Biochemist: The target is a rubredoxin-like domain-containing protein from Bacteroidota.

Target sequence: MVTPHYTEEYYCTKCKESKNRFDVDKTWICPVCGSYVHIRIITEDKDQACIRILPKDLKPDDYILMNRNDQYRQIFAVKELDDKIQLNVEKYGSWRIPKNMYVLKLIGGWYIKKAGGKL

Starting minibinder sequence: HAFLRIIAGMSPEDAFDWFIDMIYRRRLARRLARGGSEEEEAYPYEEMTEEEEEDQDAFWAWEAANQ

Predicted structure:
């Protein structure tokens, strides 16, 4: 497998601040205001905004990224099982994951110009 | 769990992507063998097999051991 060219940048829209991964990577919420950290997903063909959320908070019609080198896939159902959450995923099938495993959910295209960025 | 040999030496992120893709490729092969196609929307409800559940459990254990 070829390692994808994949970058994440982290931003709190309410505080209007970039965040370091280390400061947010346990809960994926801003430690100052508690809102979801917006994650800029940058690849050769992506520049989009996501959040990381727990699977119980996903809803039908949400789009997720299962694989860094994959396309976003629509969730058609979310089902709570005893020890896992089952997601029914577009063109993939059932995916049963731990309840504490964060999932990338697409929220839109990236919308914040990079401060000081030229090019 | 033969895939454990394949992912040995990968970073956790690379191993995860590889594992998700491996499951996808196996499921796609089953769909095509049934006369289906990748474009068919009915596939969101394809159930996990017992083998896939066992492979996922083995992967989670490998990931925990390699943190």
């Amino acid at each position: 497998m070829v390692t994808p060219h994949y970058t994440e940048e982290y931003y709190c829209t309410k505080c209007k601040e970039s965040k370091n991964r280390f400061d947010v990577d346990k809960t994926w919420i801003c430690p100052v205001c508690g809102s979801y950290v917006h994650i800029r997903i940058i690849t050769e063909d992506k520049d989009q905004a996501c959040i990381r959320i727990l699977p119980k908070d996903l809803k039908p019609d949400d789009y997720i990224l299962m694989n860094r080198n994959d396309q976003y896939r629509q969730i058609f159902a979310v089902k709570e099982l005893d020890d896992k959450i089952q997601l029914n995923v577009e063109k993939y099938g059932s995916w049963r994951i731990p309840k504490n495993m964060y999932v990338l959910k697409l929220i839109g295209g990236w919308y914040i110009k990079k401060a000081g960025g030229k090019l | 769990h033969a895939f454990l040999r394949i992912i040995a030496g990968m970073s956790p992120e690379d191993a995860f992507d590889w594992f998700i893709d491996m499951i996808y490729r196996r499921r796609l092969a089953r769909r095509l063998a049934r006369g289906g196609s990748e474009e068919e929307e009915a596939y969101p409800y394809e159930e996990m097999t017992e083998e896939e559940e066992e492979d996922q459990d083995a992967f989670w254990a490998w990931e925990a051991a390699n943190q």

Structural biologist: All structures and binding effects here are model predictions, and experiments could show something different.

Biochemist: What does Ile20Glu do in the binder's second helix?

Structural biologist: Predicted affinity falls sharply. Ile20 rests against the target's Met66, Tyr92 and Trp95, whereas the glutamate variant cannot be placed reliably on the target. Burying a charge in this hydrophobic patch is probably costly.

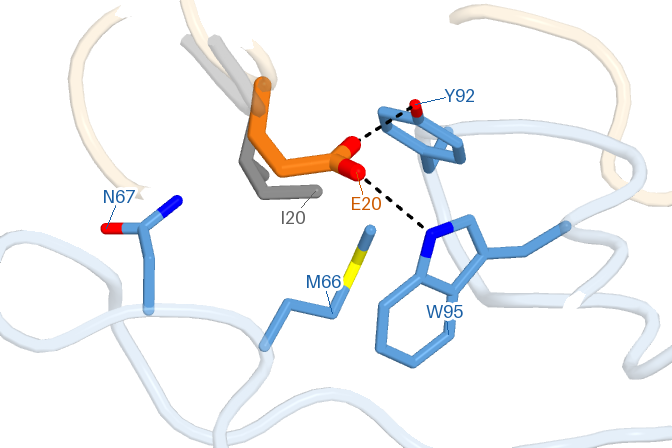
Ile20Glu near Met66, Tyr92 and Trp95, with the old side chain gray, the new one orange and target residues blue. In every panel, a dashed line is a polar contact in that particular model; the discussion ignores those that don't recur across predictions.

Biochemist: And Tyr24Glu, one turn along?

Structural biologist: It ranks far worse than the starting design. Tyr24 lies against target Tyr92, while glutamate instead forms a salt bridge with target Arg73. The binder shifts and its Ile20 leaves target Met66 and Trp95, which may outweigh the new charge pair.

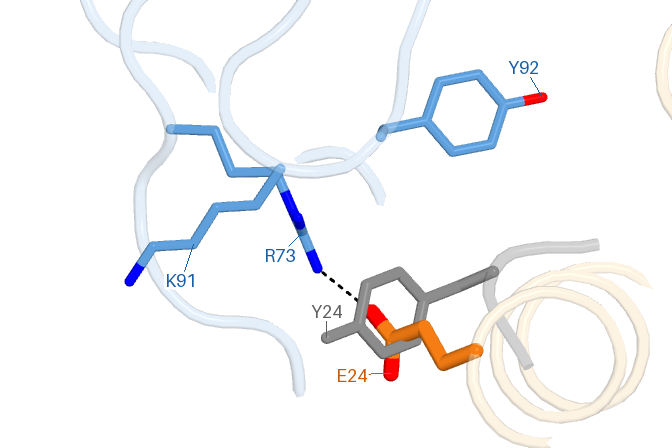
Tyr24Glu with target Arg73, Lys91 and Tyr92.

Biochemist: What about Asp17Asn in the same helix?

Structural biologist: That is predicted to be strongly deleterious. Asparagine still touches target Asn67 and Arg68, but loses aspartate's salt bridge to Arg68 and its hydrogen bond to that residue's backbone. The two side chains are similar in shape, so the charge seems to matter.

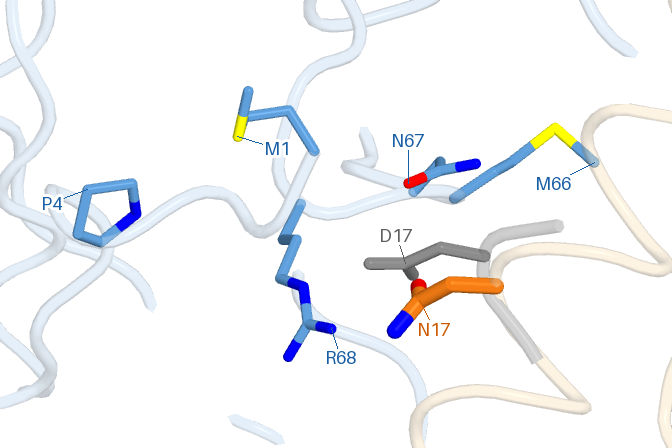
Asp17Asn with target Met66, Asn67 and Arg68.

Biochemist: How does Met48Pro fare, in the loop before the binder's third helix?

Structural biologist: It ranks better and becomes the best design so far. Proline touches target Ser94 and Arg96, as methionine does. Binder Pro44 gains a backbone hydrogen bond to target Asn88, though some hydrogen bonds elsewhere disappear. Proline's ring may hold the loop in a suitable shape.

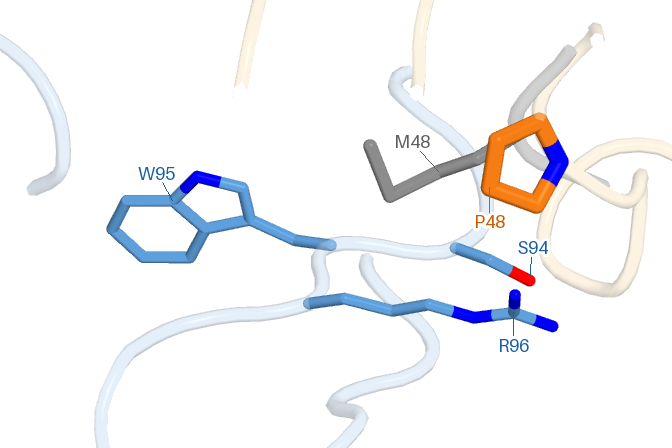
Met48Pro with target Ser94, Trp95 and Arg96.

Biochemist: With Pro48 in place, what about Glu38Tyr + Pro44Leu + Tyr45Asp + Trp60Lys?

Structural biologist: Predicted affinity drops steeply. Binder positions 44 and 45 give up target Phe76 and Asn88, although Asp45 finds target Lys79 and Ser94. In the third helix, Trp60 covers target Ile97, Pro98 and Met101, whereas lysine only grazes Pro98. Position 38 makes no lasting contact either way. Lost hydrophobic packing is a plausible cause, but no single mutation can be blamed.

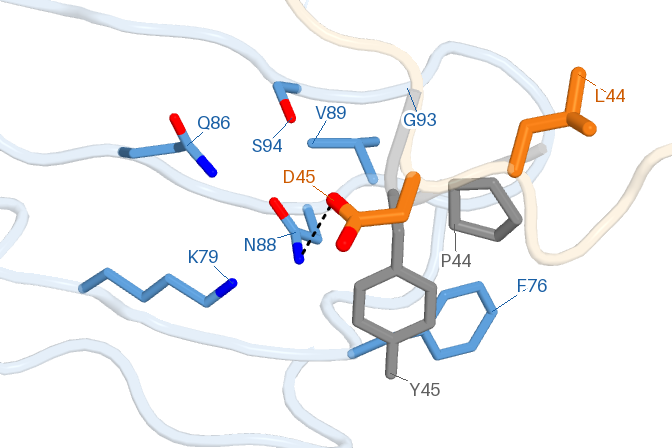
Pro44Leu + Tyr45Asp with target Phe76, Lys79, Asn88 and Ser94.

Biochemist: What if the new proline changes, with Pro48Glu?

Structural biologist: This variant ranks worse than the best design so far. Glu48 makes hydrogen bonds involving the backbone with target Ser94 and Arg96, but binder Pro44 leaves target Phe76, and binder Ile20 loses some packing. That fits the idea that rigidity here is worth more than extra polar contacts.

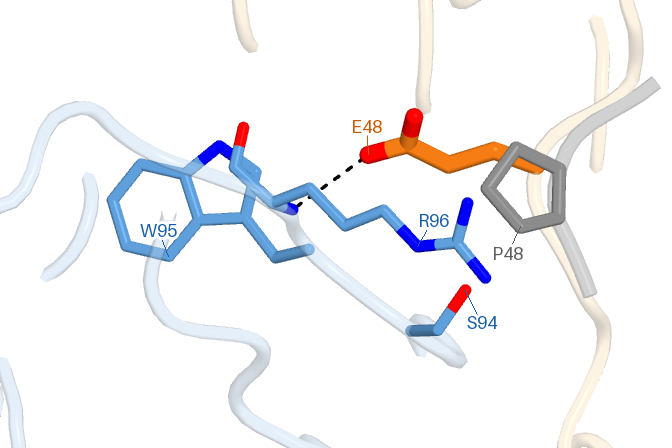
Pro48Glu with target Ser94, Trp95 and Arg96.

Biochemist: And Pro44Glu, earlier in that loop?

Structural biologist: It is predicted to be deleterious. Glutamate keeps proline's contact with target Phe76 but loses the backbone hydrogen bond to target Asn88. Proline may be orienting the backbone for that bond.

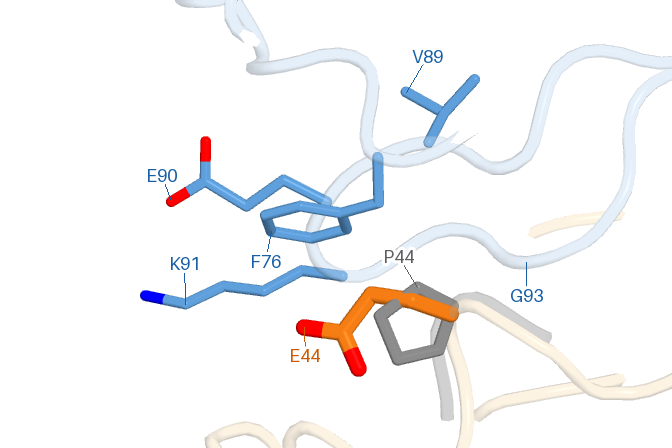
Pro44Glu with target Phe76, Val89 and Glu90.

Biochemist: What happens with Glu47Trp?

Structural biologist: The variant ranks far worse. Glu47 forms a salt bridge with target Arg96, while tryptophan leans on target Gln86 instead, and binder Tyr45 loses target Asn88. A bulky ring appears to be a poor substitute for the charge pair.

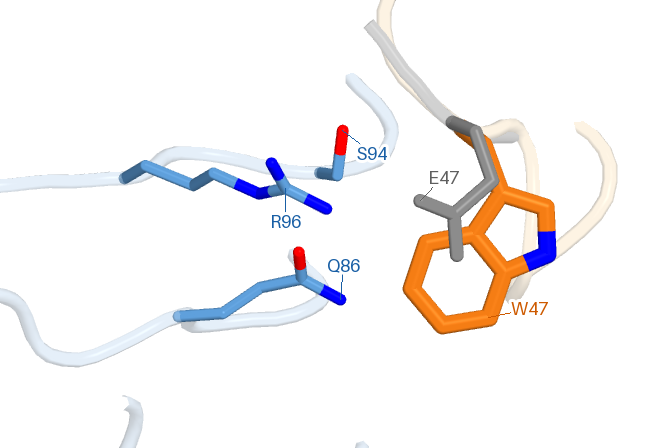
Glu47Trp with target Gln86, Ser94 and Arg96.

Biochemist: How about Glu13Lys + Asp17Pro + Glu38Asn + Pro44Ser?

Structural biologist: Together they are predicted to be highly deleterious. Target Arg68 loses its hydrogen bond with binder position 13 and its salt bridges with binder Asp14 and Asp17. Proline may also distort the helix. Ser44 only brushes target Phe76 and Asn88, and position 38 stays out of contact. The separate effects cannot be untangled.

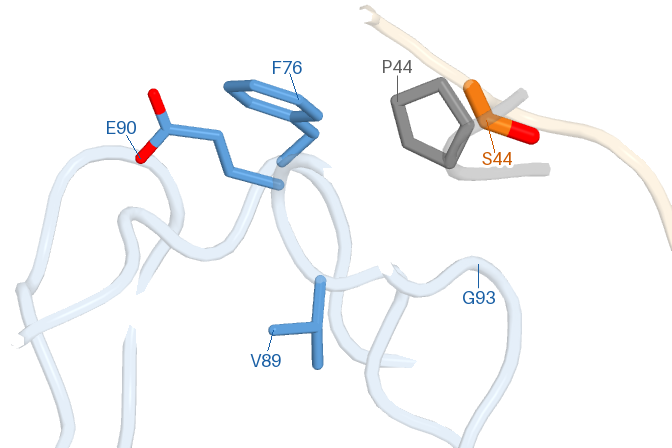
Pro44Ser with target Phe76, Val89 and Gly93.

Biochemist: What does Ile20Leu do?

Structural biologist: Predicted affinity falls. Leucine keeps isoleucine's contacts with target Met66, Asn67 and Trp95, but misses Tyr92. Both side chains are hydrophobic and equal in size, so the patch seems sensitive to where the branch lies.

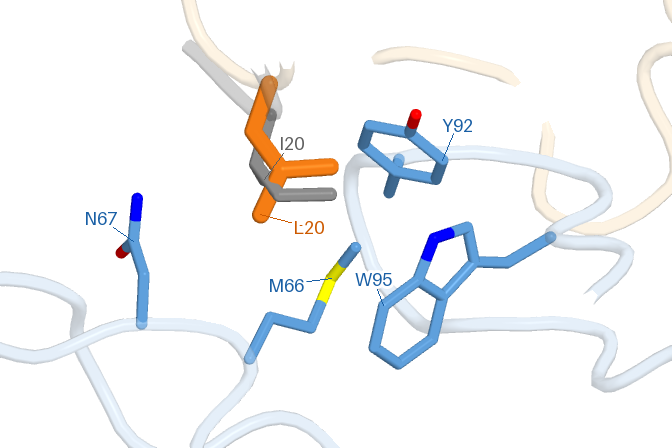
Ile20Leu with target Met66, Asn67, Tyr92 and Trp95.

Biochemist: Back in the loop, what about Glu46His?

Structural biologist: It ranks far below the best design so far. Glu46 pairs backbone to backbone with Ser94, in a target strand. Histidine gives that up for target Gln86, Asn88 and Gly93, and binder Pro44 comes off target Phe76. The loop seems to settle into a less favorable position.

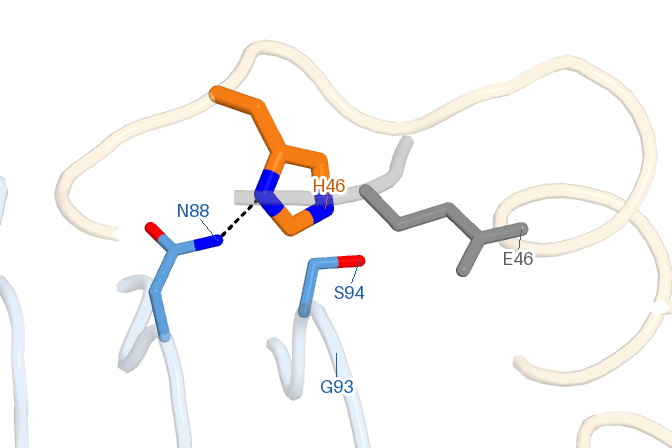
Glu46His with target Asn88, Gly93 and Ser94, the old binder laid onto the new pose.

Biochemist: What comes of Tyr24Lys?

Structural biologist: It is predicted to be beneficial, and joins Pro48 in the best design so far. Lysine keeps tyrosine's contact with target Tyr92 and adds packing against Met66, a hydrogen bond to Asn67 and a salt bridge with Asp70. Its long stem and charged tip probably suit this mixed surface, despite the positive target Arg73 nearby. Glutamate here reaches Arg73 but loses Tyr92, so the mere presence of a salt bridge says little.

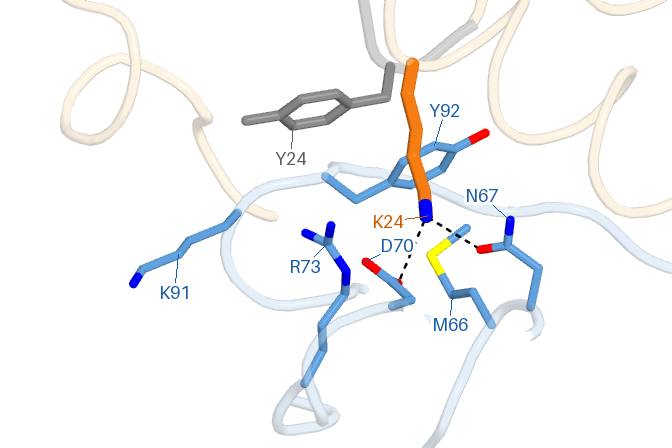
Tyr24Lys with target Met66, Asn67, Asp70, Arg73 and Tyr92.

Biochemist: Building on that, what about Phe16Leu in the second helix?

Structural biologist: This one ranks worse. Phenylalanine touches target Asn67 and Met101, while leucine keeps only Asn67. The larger ring probably supplies the reach needed to meet the methionine.

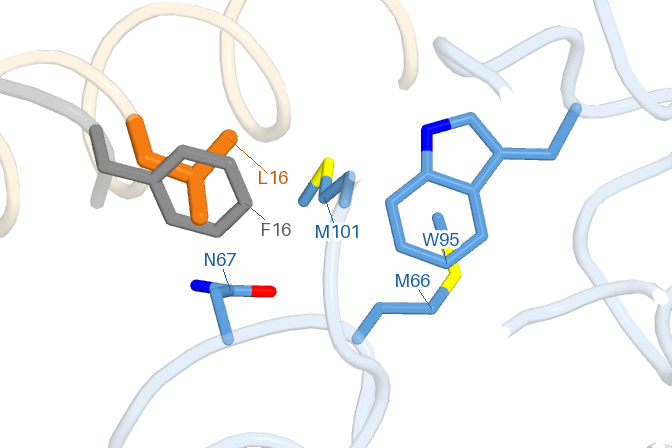
Phe16Leu with target Asn67, Trp95 and Met101.

Biochemist: And Asp21Glu?

Structural biologist: It is predicted to be neutral, so Asp21 stays. Either acid hydrogen-bonds to target Asn67. The longer glutamate also approaches the negative target Asp70, with no evident net cost.

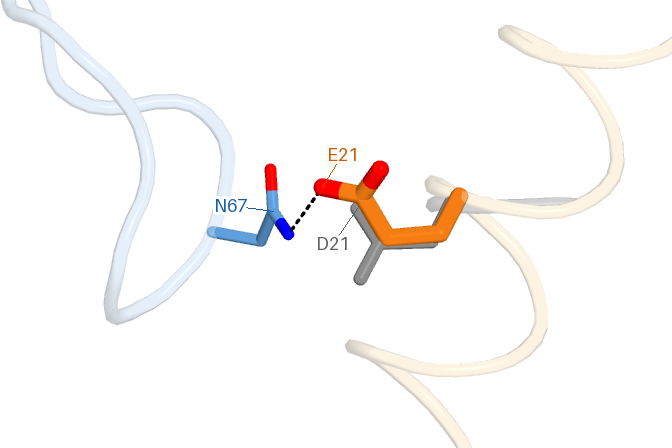
Asp21Glu with target Asn67.

Biochemist: What does Glu53Gln do in the third helix?

Structural biologist: Predicted affinity hardly moves, and the mutation is not kept. The salt bridge to target Arg96 becomes a hydrogen bond. That may suffice because binder Glu47 still offers the arginine a negative partner.

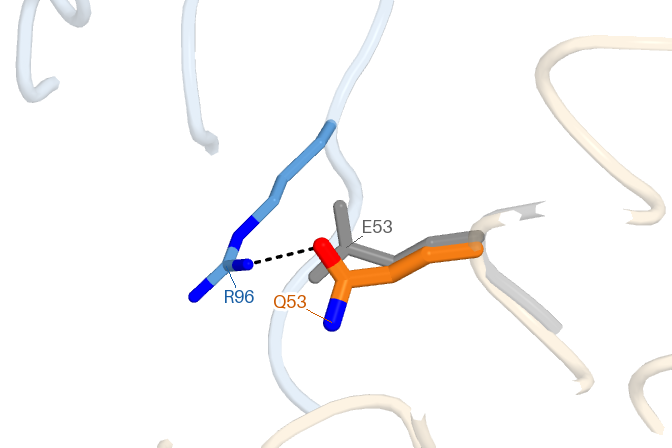
Glu53Gln with target Arg96.

Biochemist: How does the loop respond to Ala42Glu + Pro44Glu + Tyr45Glu + Pro48Glu?

Structural biologist: The variant ranks worse. Position 42 leaves target Lys91, and positions 44 and 45 largely let go of target Asn88. Glu48 gains a hydrogen bond to the backbone of target Arg96, but binder Glu53 loses its salt bridge there. Each proline replacement is unfavorable alone in an earlier design, so both may contribute.

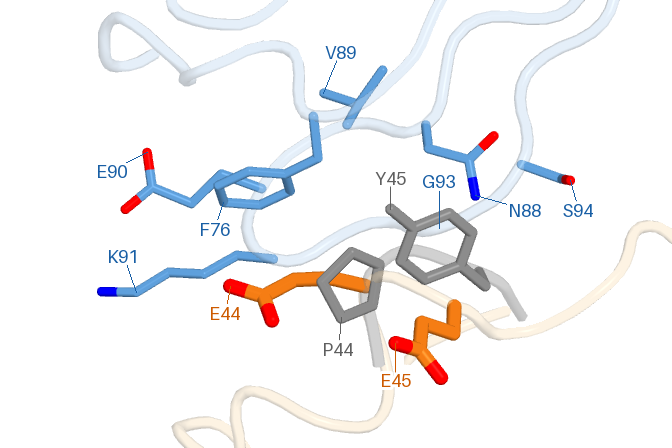
Pro44Glu + Tyr45Glu with target Phe76, Asn88 and Ser94.

Biochemist: What about Glu63Tyr, near the binder's C-terminus?

Structural biologist: It ranks about the same and is not carried forward. Neither side chain makes lasting contact with the target, which probably explains the indifference.

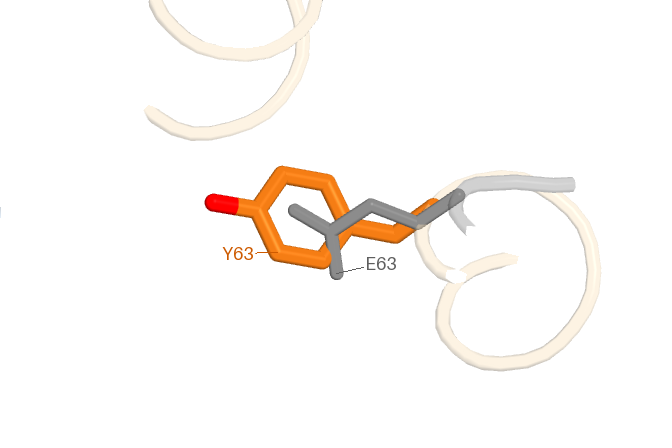
Glu63Tyr, with no target residue close enough to draw.

Biochemist: And Ala42Ser + Tyr45Arg + Glu46Lys + Glu53Leu?

Structural biologist: Predicted affinity falls a long way. Ser42 loses target Lys91, Arg45 only skims target Asn88, and Leu53 cannot keep the salt bridge to target Arg96. Lys46 does preserve the backbone pairing with target Ser94. Lost contacts and added positive charge facing a surface with several basic residues could both contribute.

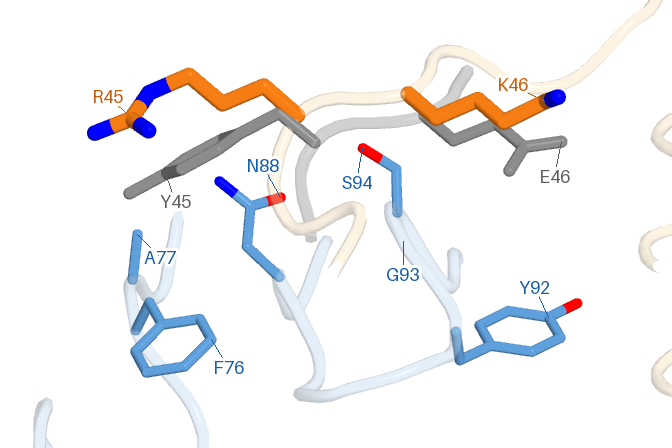
Glu46Lys + Tyr45Arg with target Phe76, Asn88 and Ser94.

Biochemist: What is the result of Gly36Ala + Tyr43Ser + Glu53Gln + Asp57Glu?

Structural biologist: The combination ranks better, and all four mutations are kept. Tyr43 only grazes target Tyr92 and Gly93, whereas Ser43 pairs backbone to backbone with Gly93, and binder Glu47 gains a hydrogen bond to target Ser94. Gln53 hydrogen-bonds to target Arg96, Glu57 retains the salt bridge to target Lys84 despite nearing the acidic Asp83, and Ala36 has no lasting contact. A smaller residue at 43 may let the loop approach the strand, but only Glu53Gln appears alone, where it is neutral, so the credit cannot be assigned.

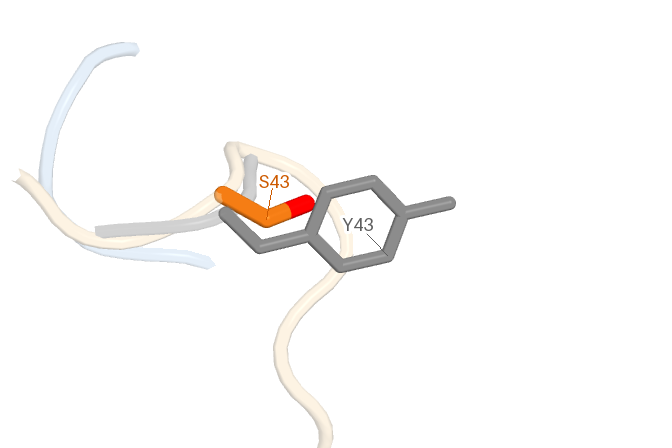
Tyr43Ser, with no target residue close enough to draw.

Biochemist: Which design is best overall?

Structural biologist: The one carrying Tyr24Lys + Gly36Ala + Tyr43Ser + Met48Pro + Glu53Gln + Asp57Glu. It ranks far better than the start, and its interface is predicted with confidence.

Final sequence: HAFLRIIAGMSPEDAFDWFIDMIKRRRLARRLARGASEEEEASPYEEPTEEEQEDQEAFWAWEAANQ

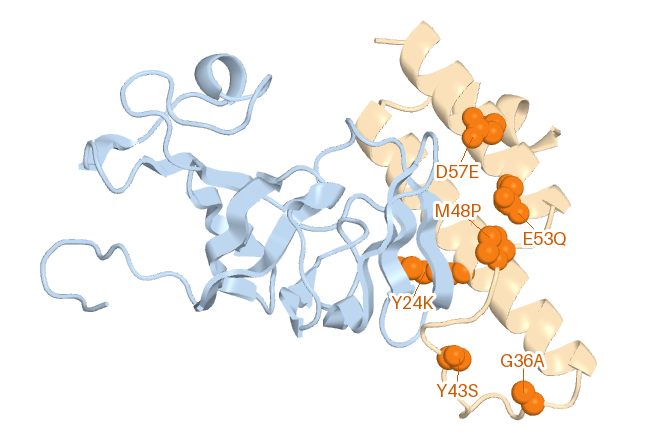
The final complex, with the target pale blue, the binder pale orange and side chains that differ from the start as orange spheres.

Biochemist: So what does this target want from a binder?

Structural biologist: In the binder's second helix, the predictions favor isoleucine at 20, against the target patch around Trp95, and phenylalanine at 16, reaching target Met101. They favor an acid at 17 for target Arg68, and lysine at 24 to span target Tyr92 and Asp70.

In the loop, they favor prolines at 44 and 48, glutamate at 47 for target Arg96, and backbone pairing with target Gly93 and Ser94, as Ser43 and Glu46 provide. In the third helix, Trp60 covers target Ile97 and Pro98, and an acid at 57 meets target Lys84, though neither position is varied alone. There is some freedom at 21 between the two acids, at 53 between glutamate and glutamine, and at 63, away from the interface.

The predictions disfavor glutamate at 20, at 24 or in place of either loop proline, leucine at 16 or 20, removing the charge at 17 or 47, and histidine at 46. A new salt bridge or hydrogen bond is not expected to help if it comes at the cost of the hydrophobic packing or the loop's fit against the target strand.